# Mutating a helical minibinder against a DUF4160 protein

The target surface covered by the binder consists of one face of a helix and the strands and loops beside it, where nonpolar side chains lie among polar and charged ones. It belongs to a DUF4160 domain-containing protein from Pseudomonadota, and the binder is an 82-residue helical miniprotein.

Target sequence: MPTVLRLQGFRFFFYSNEGNPLEPAHIHIFKAGAEAKFWLSPDVQLARNDGFDAKALRTITTMIIQHRDTLEGAWHDYFS

Starting binder sequence: NMKAEILKVYARMLADAEARPGVKNAVELIAEAIKEEGGAEILREYLRRQNGIVLKRMTEQVEKYGSEESKKIWSAILKRLQ

Modelled complex:
Amino acid sequence: MPTVLRLQGFRFFFYSNEGNPLEPAHIHIFKAGAEAKFWLSPDVQLARNDGFDAKALRTITTMIIQHRDTLEGAWHDYFS
Amino acid sequence: NMKAEILKVYARMLADAEARPGVKNAVELIAEAIKEEGGAEILREYLRRQNGIVLKRMTEQVEKYGSEESKKIWSAILKRLQ
Repeated sequence: MPTVLRLQGFRFFFYSNEGNPLEPAHIHIFKAGAEAKFWLSPDVQLARNDGFDAKALRTITTMIIQHRDTLEGAWHDYFS
Repeated sequence: NMKAEILKVYARMLADAEARPGVKNAVELIAEAIKEEGGAEILREYLRRQNGIVLKRMTEQVEKYGSEESKKIWSAILKRLQ
């Protein structure tokens, strides 16, 4: 499970087997037993949330928007 | 503007039926965002671009998951779309 970023205790990663069949670019976020999935393409969108509250999701959303190029780049570099 | 981009993320989730697992969270996040300066205007502009089917779907999610305060704010925004 390649980790792309670690920020404020959040781990941003993707699962190595998600390229078959290939999904749109997305990122998983983990912290303290909670996990979320966001689509990065064509637009940033929360796909799944298990355990994050609204404050944490706003923080995560802000980080994803700020680091979008890095997250999408890592996805495409790995699954190309 | 970061506030506008964040609000659009949450609004798209309400509009998209396939985002069901996160819809409760989106309602909560929208309710907090529209209390901030400029948030209601940003949401209203987004909603003006949506057709009636999408607006109905979004309203149903707010009614299902929203607080009484959130439902009142949502209703007020809808009245001003015309």

On the target, the helix contributes A54, L57, R58, T61, T62, I65 and Q66, the strands F38, Q45, L46 and N49, and the loops D43, V44, F52 and D53. All structures and binding effects described here are computed, with no measurement behind them. Each trial mutates the baseline, meaning the best design so far, and is judged against it.

1. I6Y/L29Y, in binder helices 1 and 2, is predicted to be deleterious. Both mutations replace an aliphatic side chain with a larger aromatic one. Neither the starting design nor the variant can be placed reliably on the target, so contacts cannot explain the difference. The starting design remains the baseline.

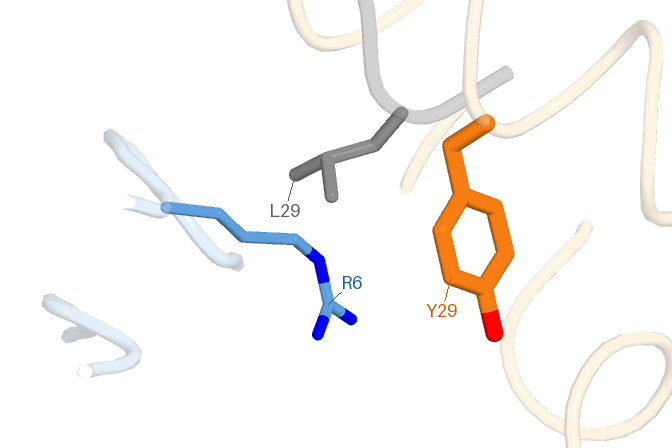
L29Y is shown near target R6, with the old binder laid onto the new pose, the old side chain in gray, the new one in orange and the target in blue. Only one of the repeated predictions is pictured each time, with dashes for its possible hydrogen bonds; the text follows the consensus of the predictions, so the two can differ.

2. V9Y is expected to give a weaker binder. A small branched side chain in helix 1 becomes a bulky phenol, which may be hard to accommodate, although the binding mode remains too uncertain to tell.

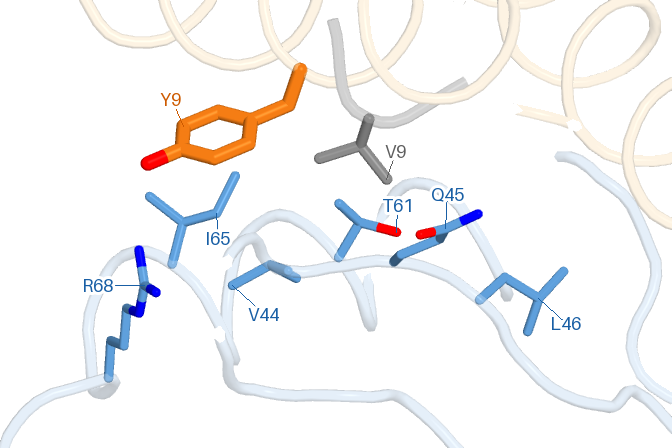
V9Y is shown with target V44, Q45, L46, T61, I65 and R68.

3. V9L/L29Y is inferior by the score. Leucine enlarges binder position 9 while keeping it aliphatic, and tyrosine returns at position 29. No dependable complex emerges, and the effects of the two mutations cannot be separated.

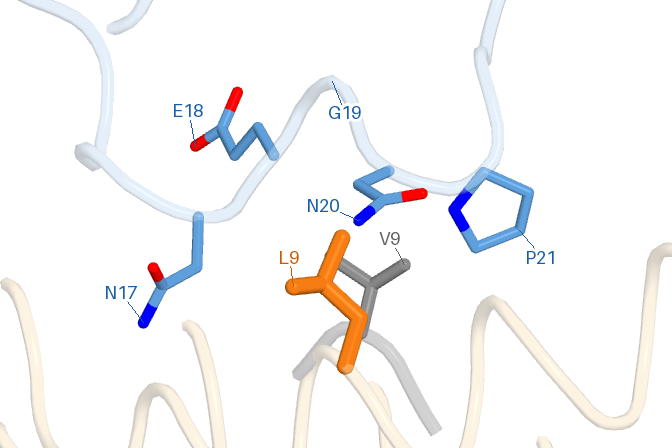
V9L is shown near target residues N17 to P21, with the old binder laid onto the new pose.

4. The V9S variant is predicted to bind more weakly. Serine gives up nonpolar surface and adds a hydroxyl that is costly to bury without a partner. That is a possible cause, but there are no trustworthy contacts to confirm it.

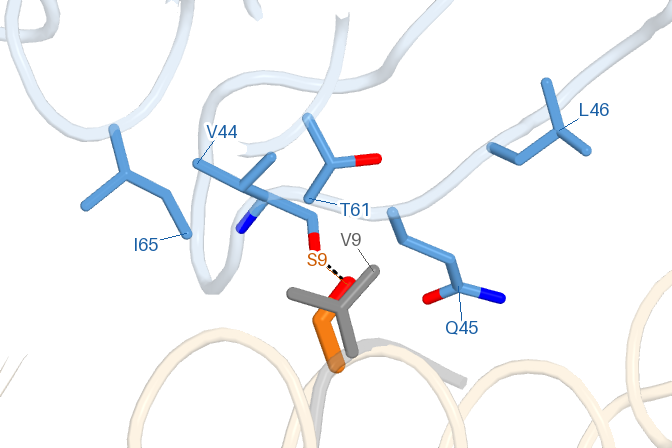
V9S is shown with target V44, Q45, L46, T61 and I65.

5. P21D/L29A is predicted to be deleterious. Binder helix 2 trades a rigid proline for an acid and loses most of a leucine side chain. The binder's placement is still unresolved, leaving the cause open.

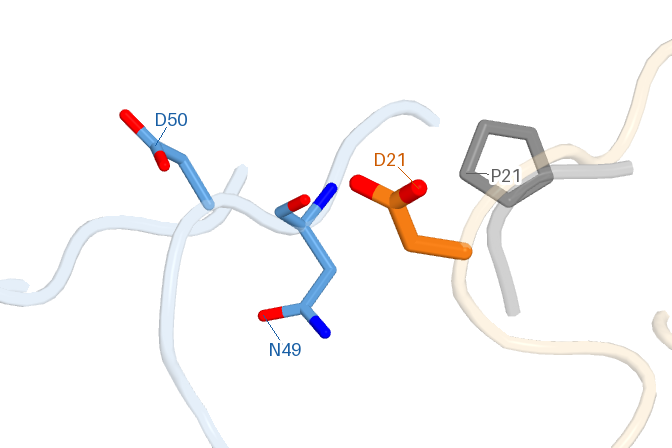
P21D is shown near target N49 and D50, with the old binder laid onto the new pose.

6. M2V is inferior to the baseline by the score. Valine is shorter than methionine and less favorable in a helix, and either property could matter at the start of helix 1. No reliable interface is available to decide, and the starting design stays in place.

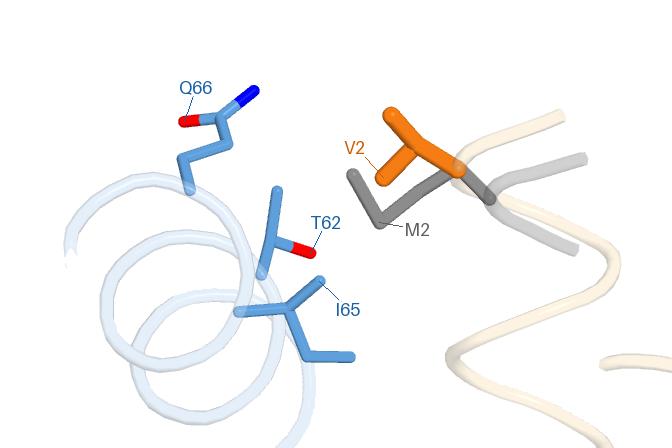
M2V is shown with target T62, I65 and Q66.

7. R12N/I53K is predicted to be beneficial and becomes the baseline. The binder now adopts a well-defined position, with its V9 against target V44 and T61, its M13 against target Q45 and L46, and its L29 against target A54, L57 and R58. Yet neither N12 in helix 1 nor K53 in helix 4 keeps a consistent contact with the target. The benefit may be indirect, through the binder's fold or charge distribution, and cannot be assigned to either mutation alone.

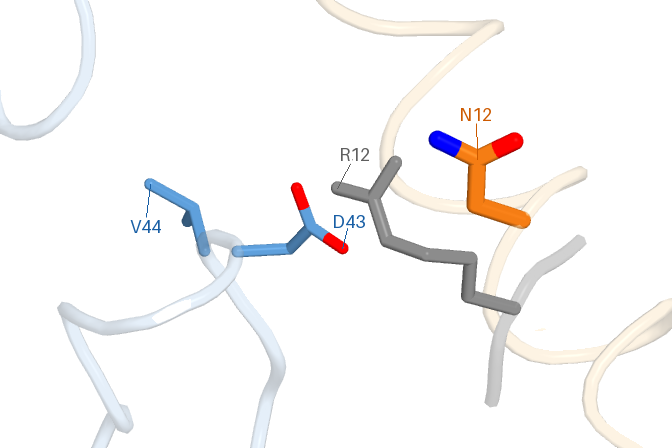
R12N is shown with target D43 and V44.

8. E5Q is predicted to be neutral and is not kept. In helix 1, E5 only grazes target I65, whereas the uncharged glutamine rests against it. Elsewhere, binder M2 loses contact with target T62, binder M13 with target Q45, and binder Y10 gives up its hydrogen bond to target T61. The gain and the losses may cancel.

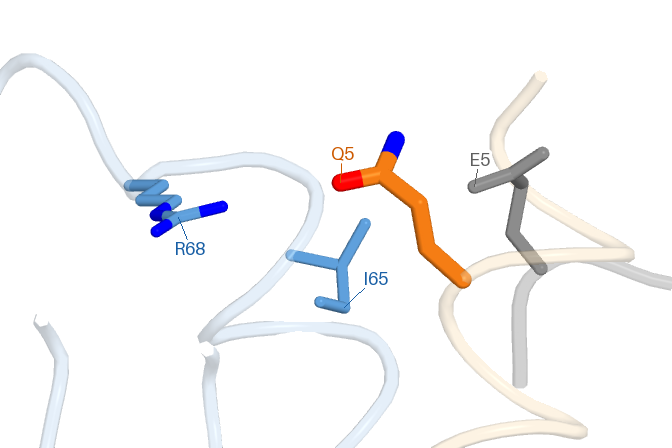
E5Q is shown with target I65 and R68.

9. With E5L, the design is expected to be a much weaker binder. Leucine might seem a natural partner for target I65, but the light glutamate contact gives way to a complex with no dependable arrangement. Since glutamine is tolerated, the position appears to need polarity more than negative charge.

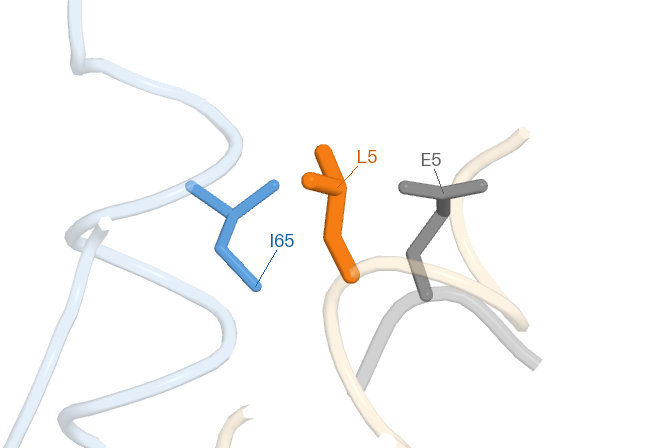
E5L is shown beside target I65.

10. M13F is predicted to be strongly deleterious. The methionine in helix 1 lies against target strand residues Q45 and L46, and with phenylalanine the binder can no longer be placed with confidence. A flexible chain probably adapts to this surface in a way that a rigid ring cannot.

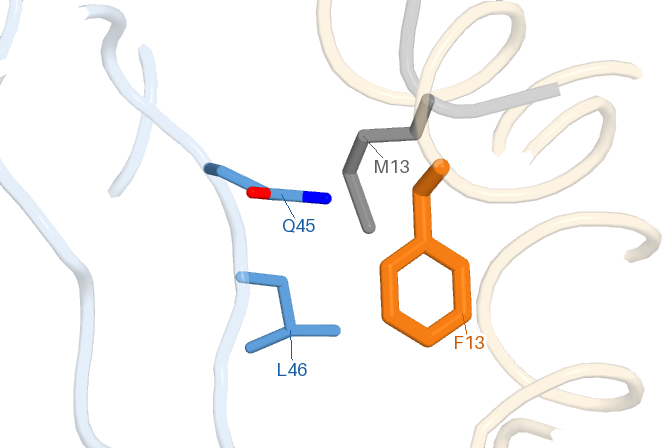
M13F is shown with target Q45 and L46.

11. The L29D variant is predicted to bind far more weakly. Leucine in helix 2 covers target A54, L57 and R58, while the aspartate variant has no settled binding mode. Although an acid could in principle pair with R58, losing nonpolar packing and burying a charge probably cost more.

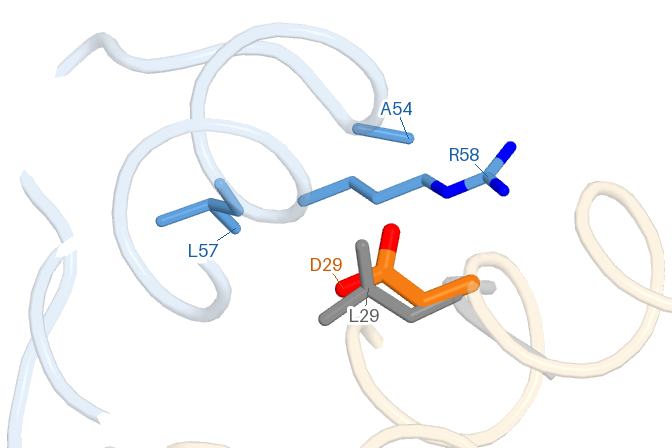
L29D is shown with target A54, L57 and R58, with the variant laid onto the earlier design's pose.

12. V9A is far inferior by the score. Valine sits against target V44 and T61, and removing its two methyl groups leaves the complex poorly defined. Alanine favors helices, so lost packing is a likelier cause than a weakened helix.

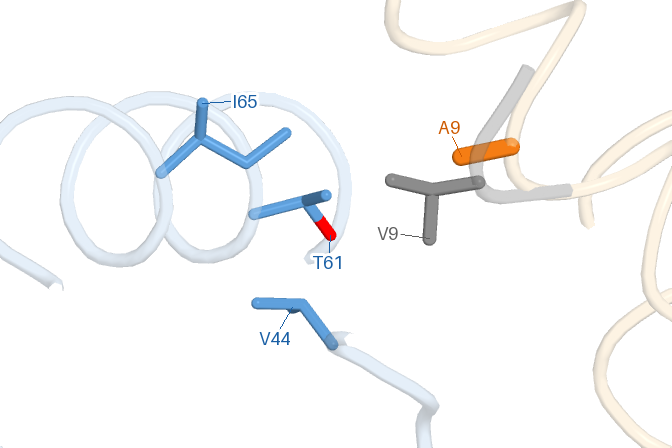
V9A is shown with target V44, T61 and I65.

13. E5Q/I42M is expected to give a weaker binder. In the baseline, E5 brushes target I65 and I42, in helix 3, has no lasting target contact; the variant has no reliable placement. Because E5Q alone is neutral on this baseline, suspicion falls on I42M or the combination, perhaps through altered packing within the binder.

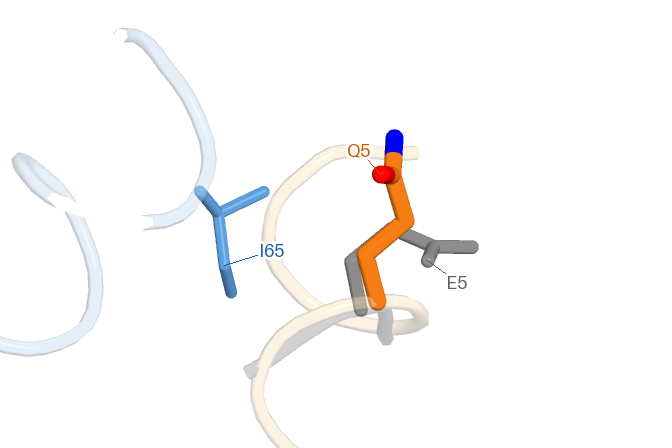
E5Q is shown beside target I65.

14. With A19T, the design is predicted to bind much more tightly, and this mutation joins R12N/I53K in the baseline. Neither alanine nor threonine at this loop position steadily touches the target, but contacts change elsewhere. Binder K8 gains a salt bridge to target D43, and binder N25 settles against target A54 and hydrogen-bonds to its backbone. The binder loses its M2 contact with target I65, its M13 contact with target Q45 and its Y10 hydrogen bond to target T61. Threonine may reshape the loop and so adjust how helices 1 and 2 meet the target.

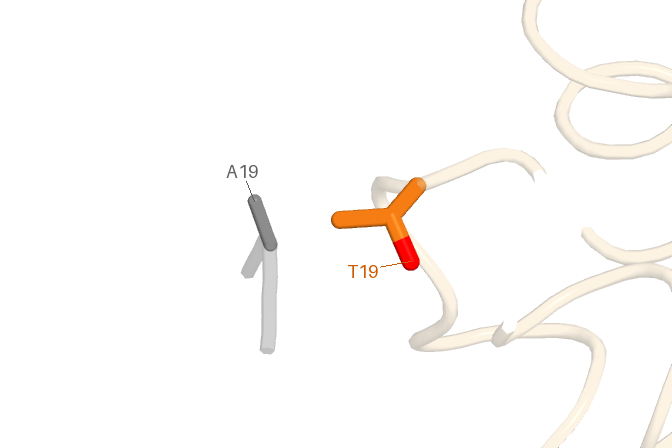
A19T is shown with the old binder laid onto the new pose and no target residue close enough to draw.

15. M2H scores about level with the baseline and is not adopted. Methionine touches target T62 and Q66, histidine touches target I65 and Q66, and binder E5 gains a salt bridge to target R68. This end of helix 1 seems able to exchange one set of contacts for another of similar worth.

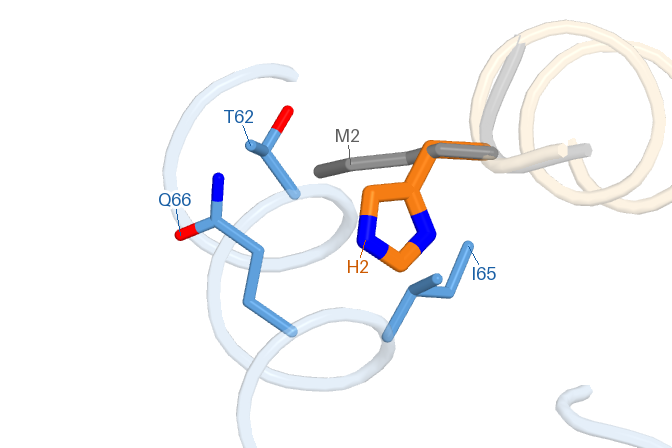
M2H is shown with target T62, I65 and Q66.

16. V9I/N25L is predicted to be strongly deleterious. Isoleucine keeps the contacts with target V44 and T61 and adds I65, while binder M2 shifts from target T62 to I65. In helix 2, leucine still meets target D53 and A54, but it loses L57 and cannot make asparagine's hydrogen bonds to the backbone of target F52 and A54. Those lost bonds are a plausible cause. V9I may also contribute, since every other variant that replaces V9 is inferior too.

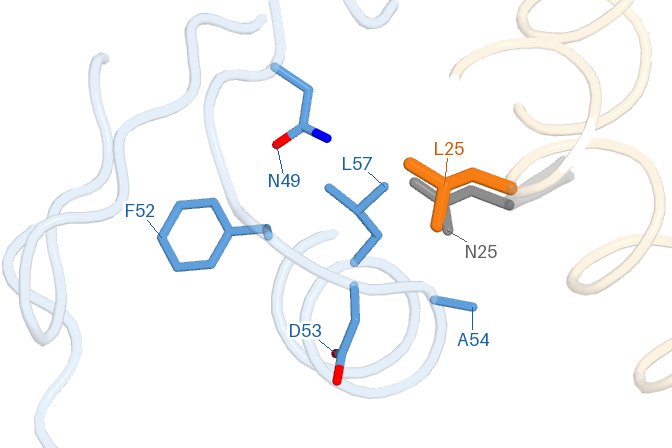
N25L is shown with target N49, F52, D53, A54 and L57.

17. E5Q/D16E is predicted to be neutral, so the baseline stands. Glutamine lies against target I65, as glutamate now does, and the longer acid at position 16 of helix 1 still only skims target Q45. Binder M2 again moves from target T62 to I65. These conservative mutations appear to leave the interface largely as it is.

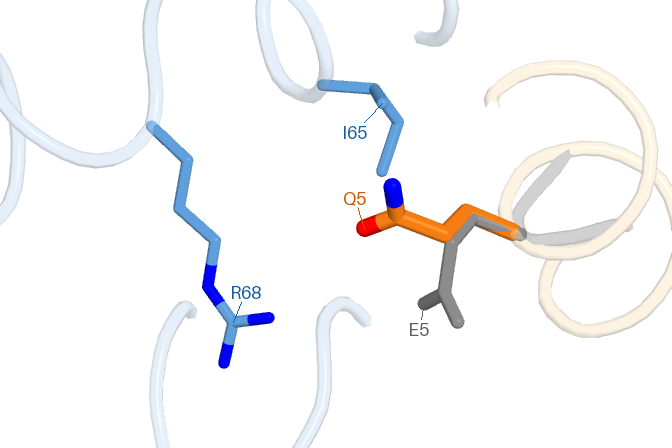
E5Q is shown with target I65 and R68.

18. The E5Q/K8R variant is expected to bind about as well as the baseline and is not carried forward. Binder position 5 keeps its contact with target I65. In helix 1, lysine lies along target D43 and forms a salt bridge with it, whereas arginine finds no lasting partner. The salt bridge therefore seems dispensable, as exposed ion pairs often are, and is unlikely to explain the gain in trial 14 by itself.

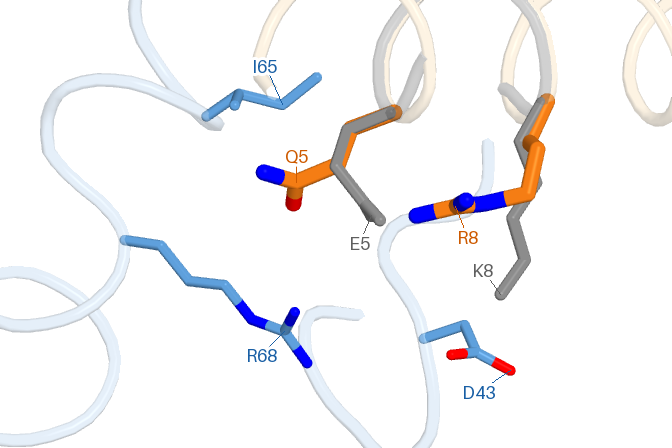
E5Q/K8R is shown with target D43, I65 and R68.

19. K8R/Y10D is predicted to weaken binding. Arginine stays against target D43 but trades the salt bridge for a hydrogen bond to the backbone of target V44. Position 10 in helix 1 gives up tyrosine's contact with target T61 for a salt bridge to target R58. That arginine also gains a contact with binder I6 and a hydrogen bond to the backbone of binder L29, while binder M2 shifts from target T62 to I65. As K8R is tolerated in trial 18, the missing aromatic ring is the likelier cause, and the new polar contacts apparently do not compensate.

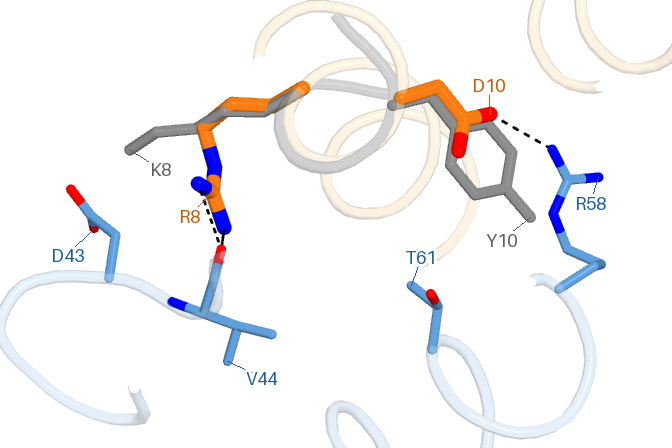
K8R/Y10D is shown with target D43, V44, R58 and T61.

The best design overall is R12N/A19T/I53K, from trial 14. It is far superior to the starting design by the score, and its interface is predicted with confidence.

Final binder sequence: NMKAEILKVYANMLADAETRPGVKNAVELIAEAIKEEGGAEILREYLRRQNGKVLKRMTEQVEKYGSEESKKIWSAILKRLQ

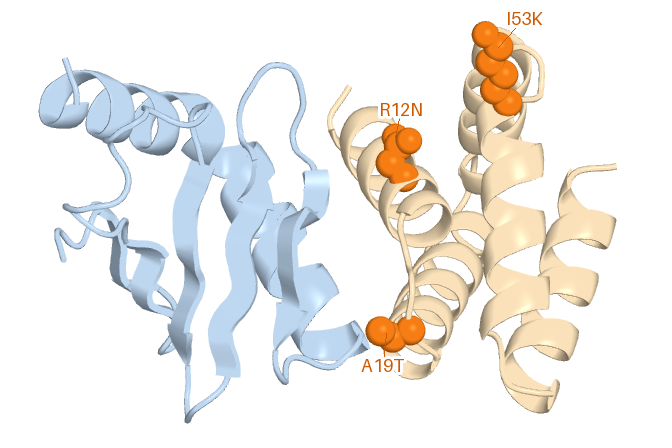
The final complex is shown with the target in pale blue, the binder in pale orange and the R12N/A19T/I53K side chains as orange spheres.

For this target, the predictions favor a closely fitted nonpolar center carried on two binder helices. They prefer valine at position 9 against target V44 and T61, flexible methionine at 13 against target L46, and leucine at 29 against target A54 and R58. Binder I6 and Y10 add cover over target T61. Around this center, binder N25 hydrogen-bonds to the target backbone at F52 and A54, and binder E32 pairs with target R58. The support for N25 and Y10 comes from paired mutations, and E32 is untested.

The edge is more tolerant, accepting methionine or histidine at binder position 2, glutamate or glutamine at 5 and, alongside E5Q, arginine in place of lysine at 8. The predictions argue against resizing V9, placing leucine at 5, phenylalanine at 13 or aspartate at 29, and probably against removing the ring at 10 or the amide at 25. They also favor keeping binder T19 and the N12/K53 pair, which appear to support the interface without steadily touching the target.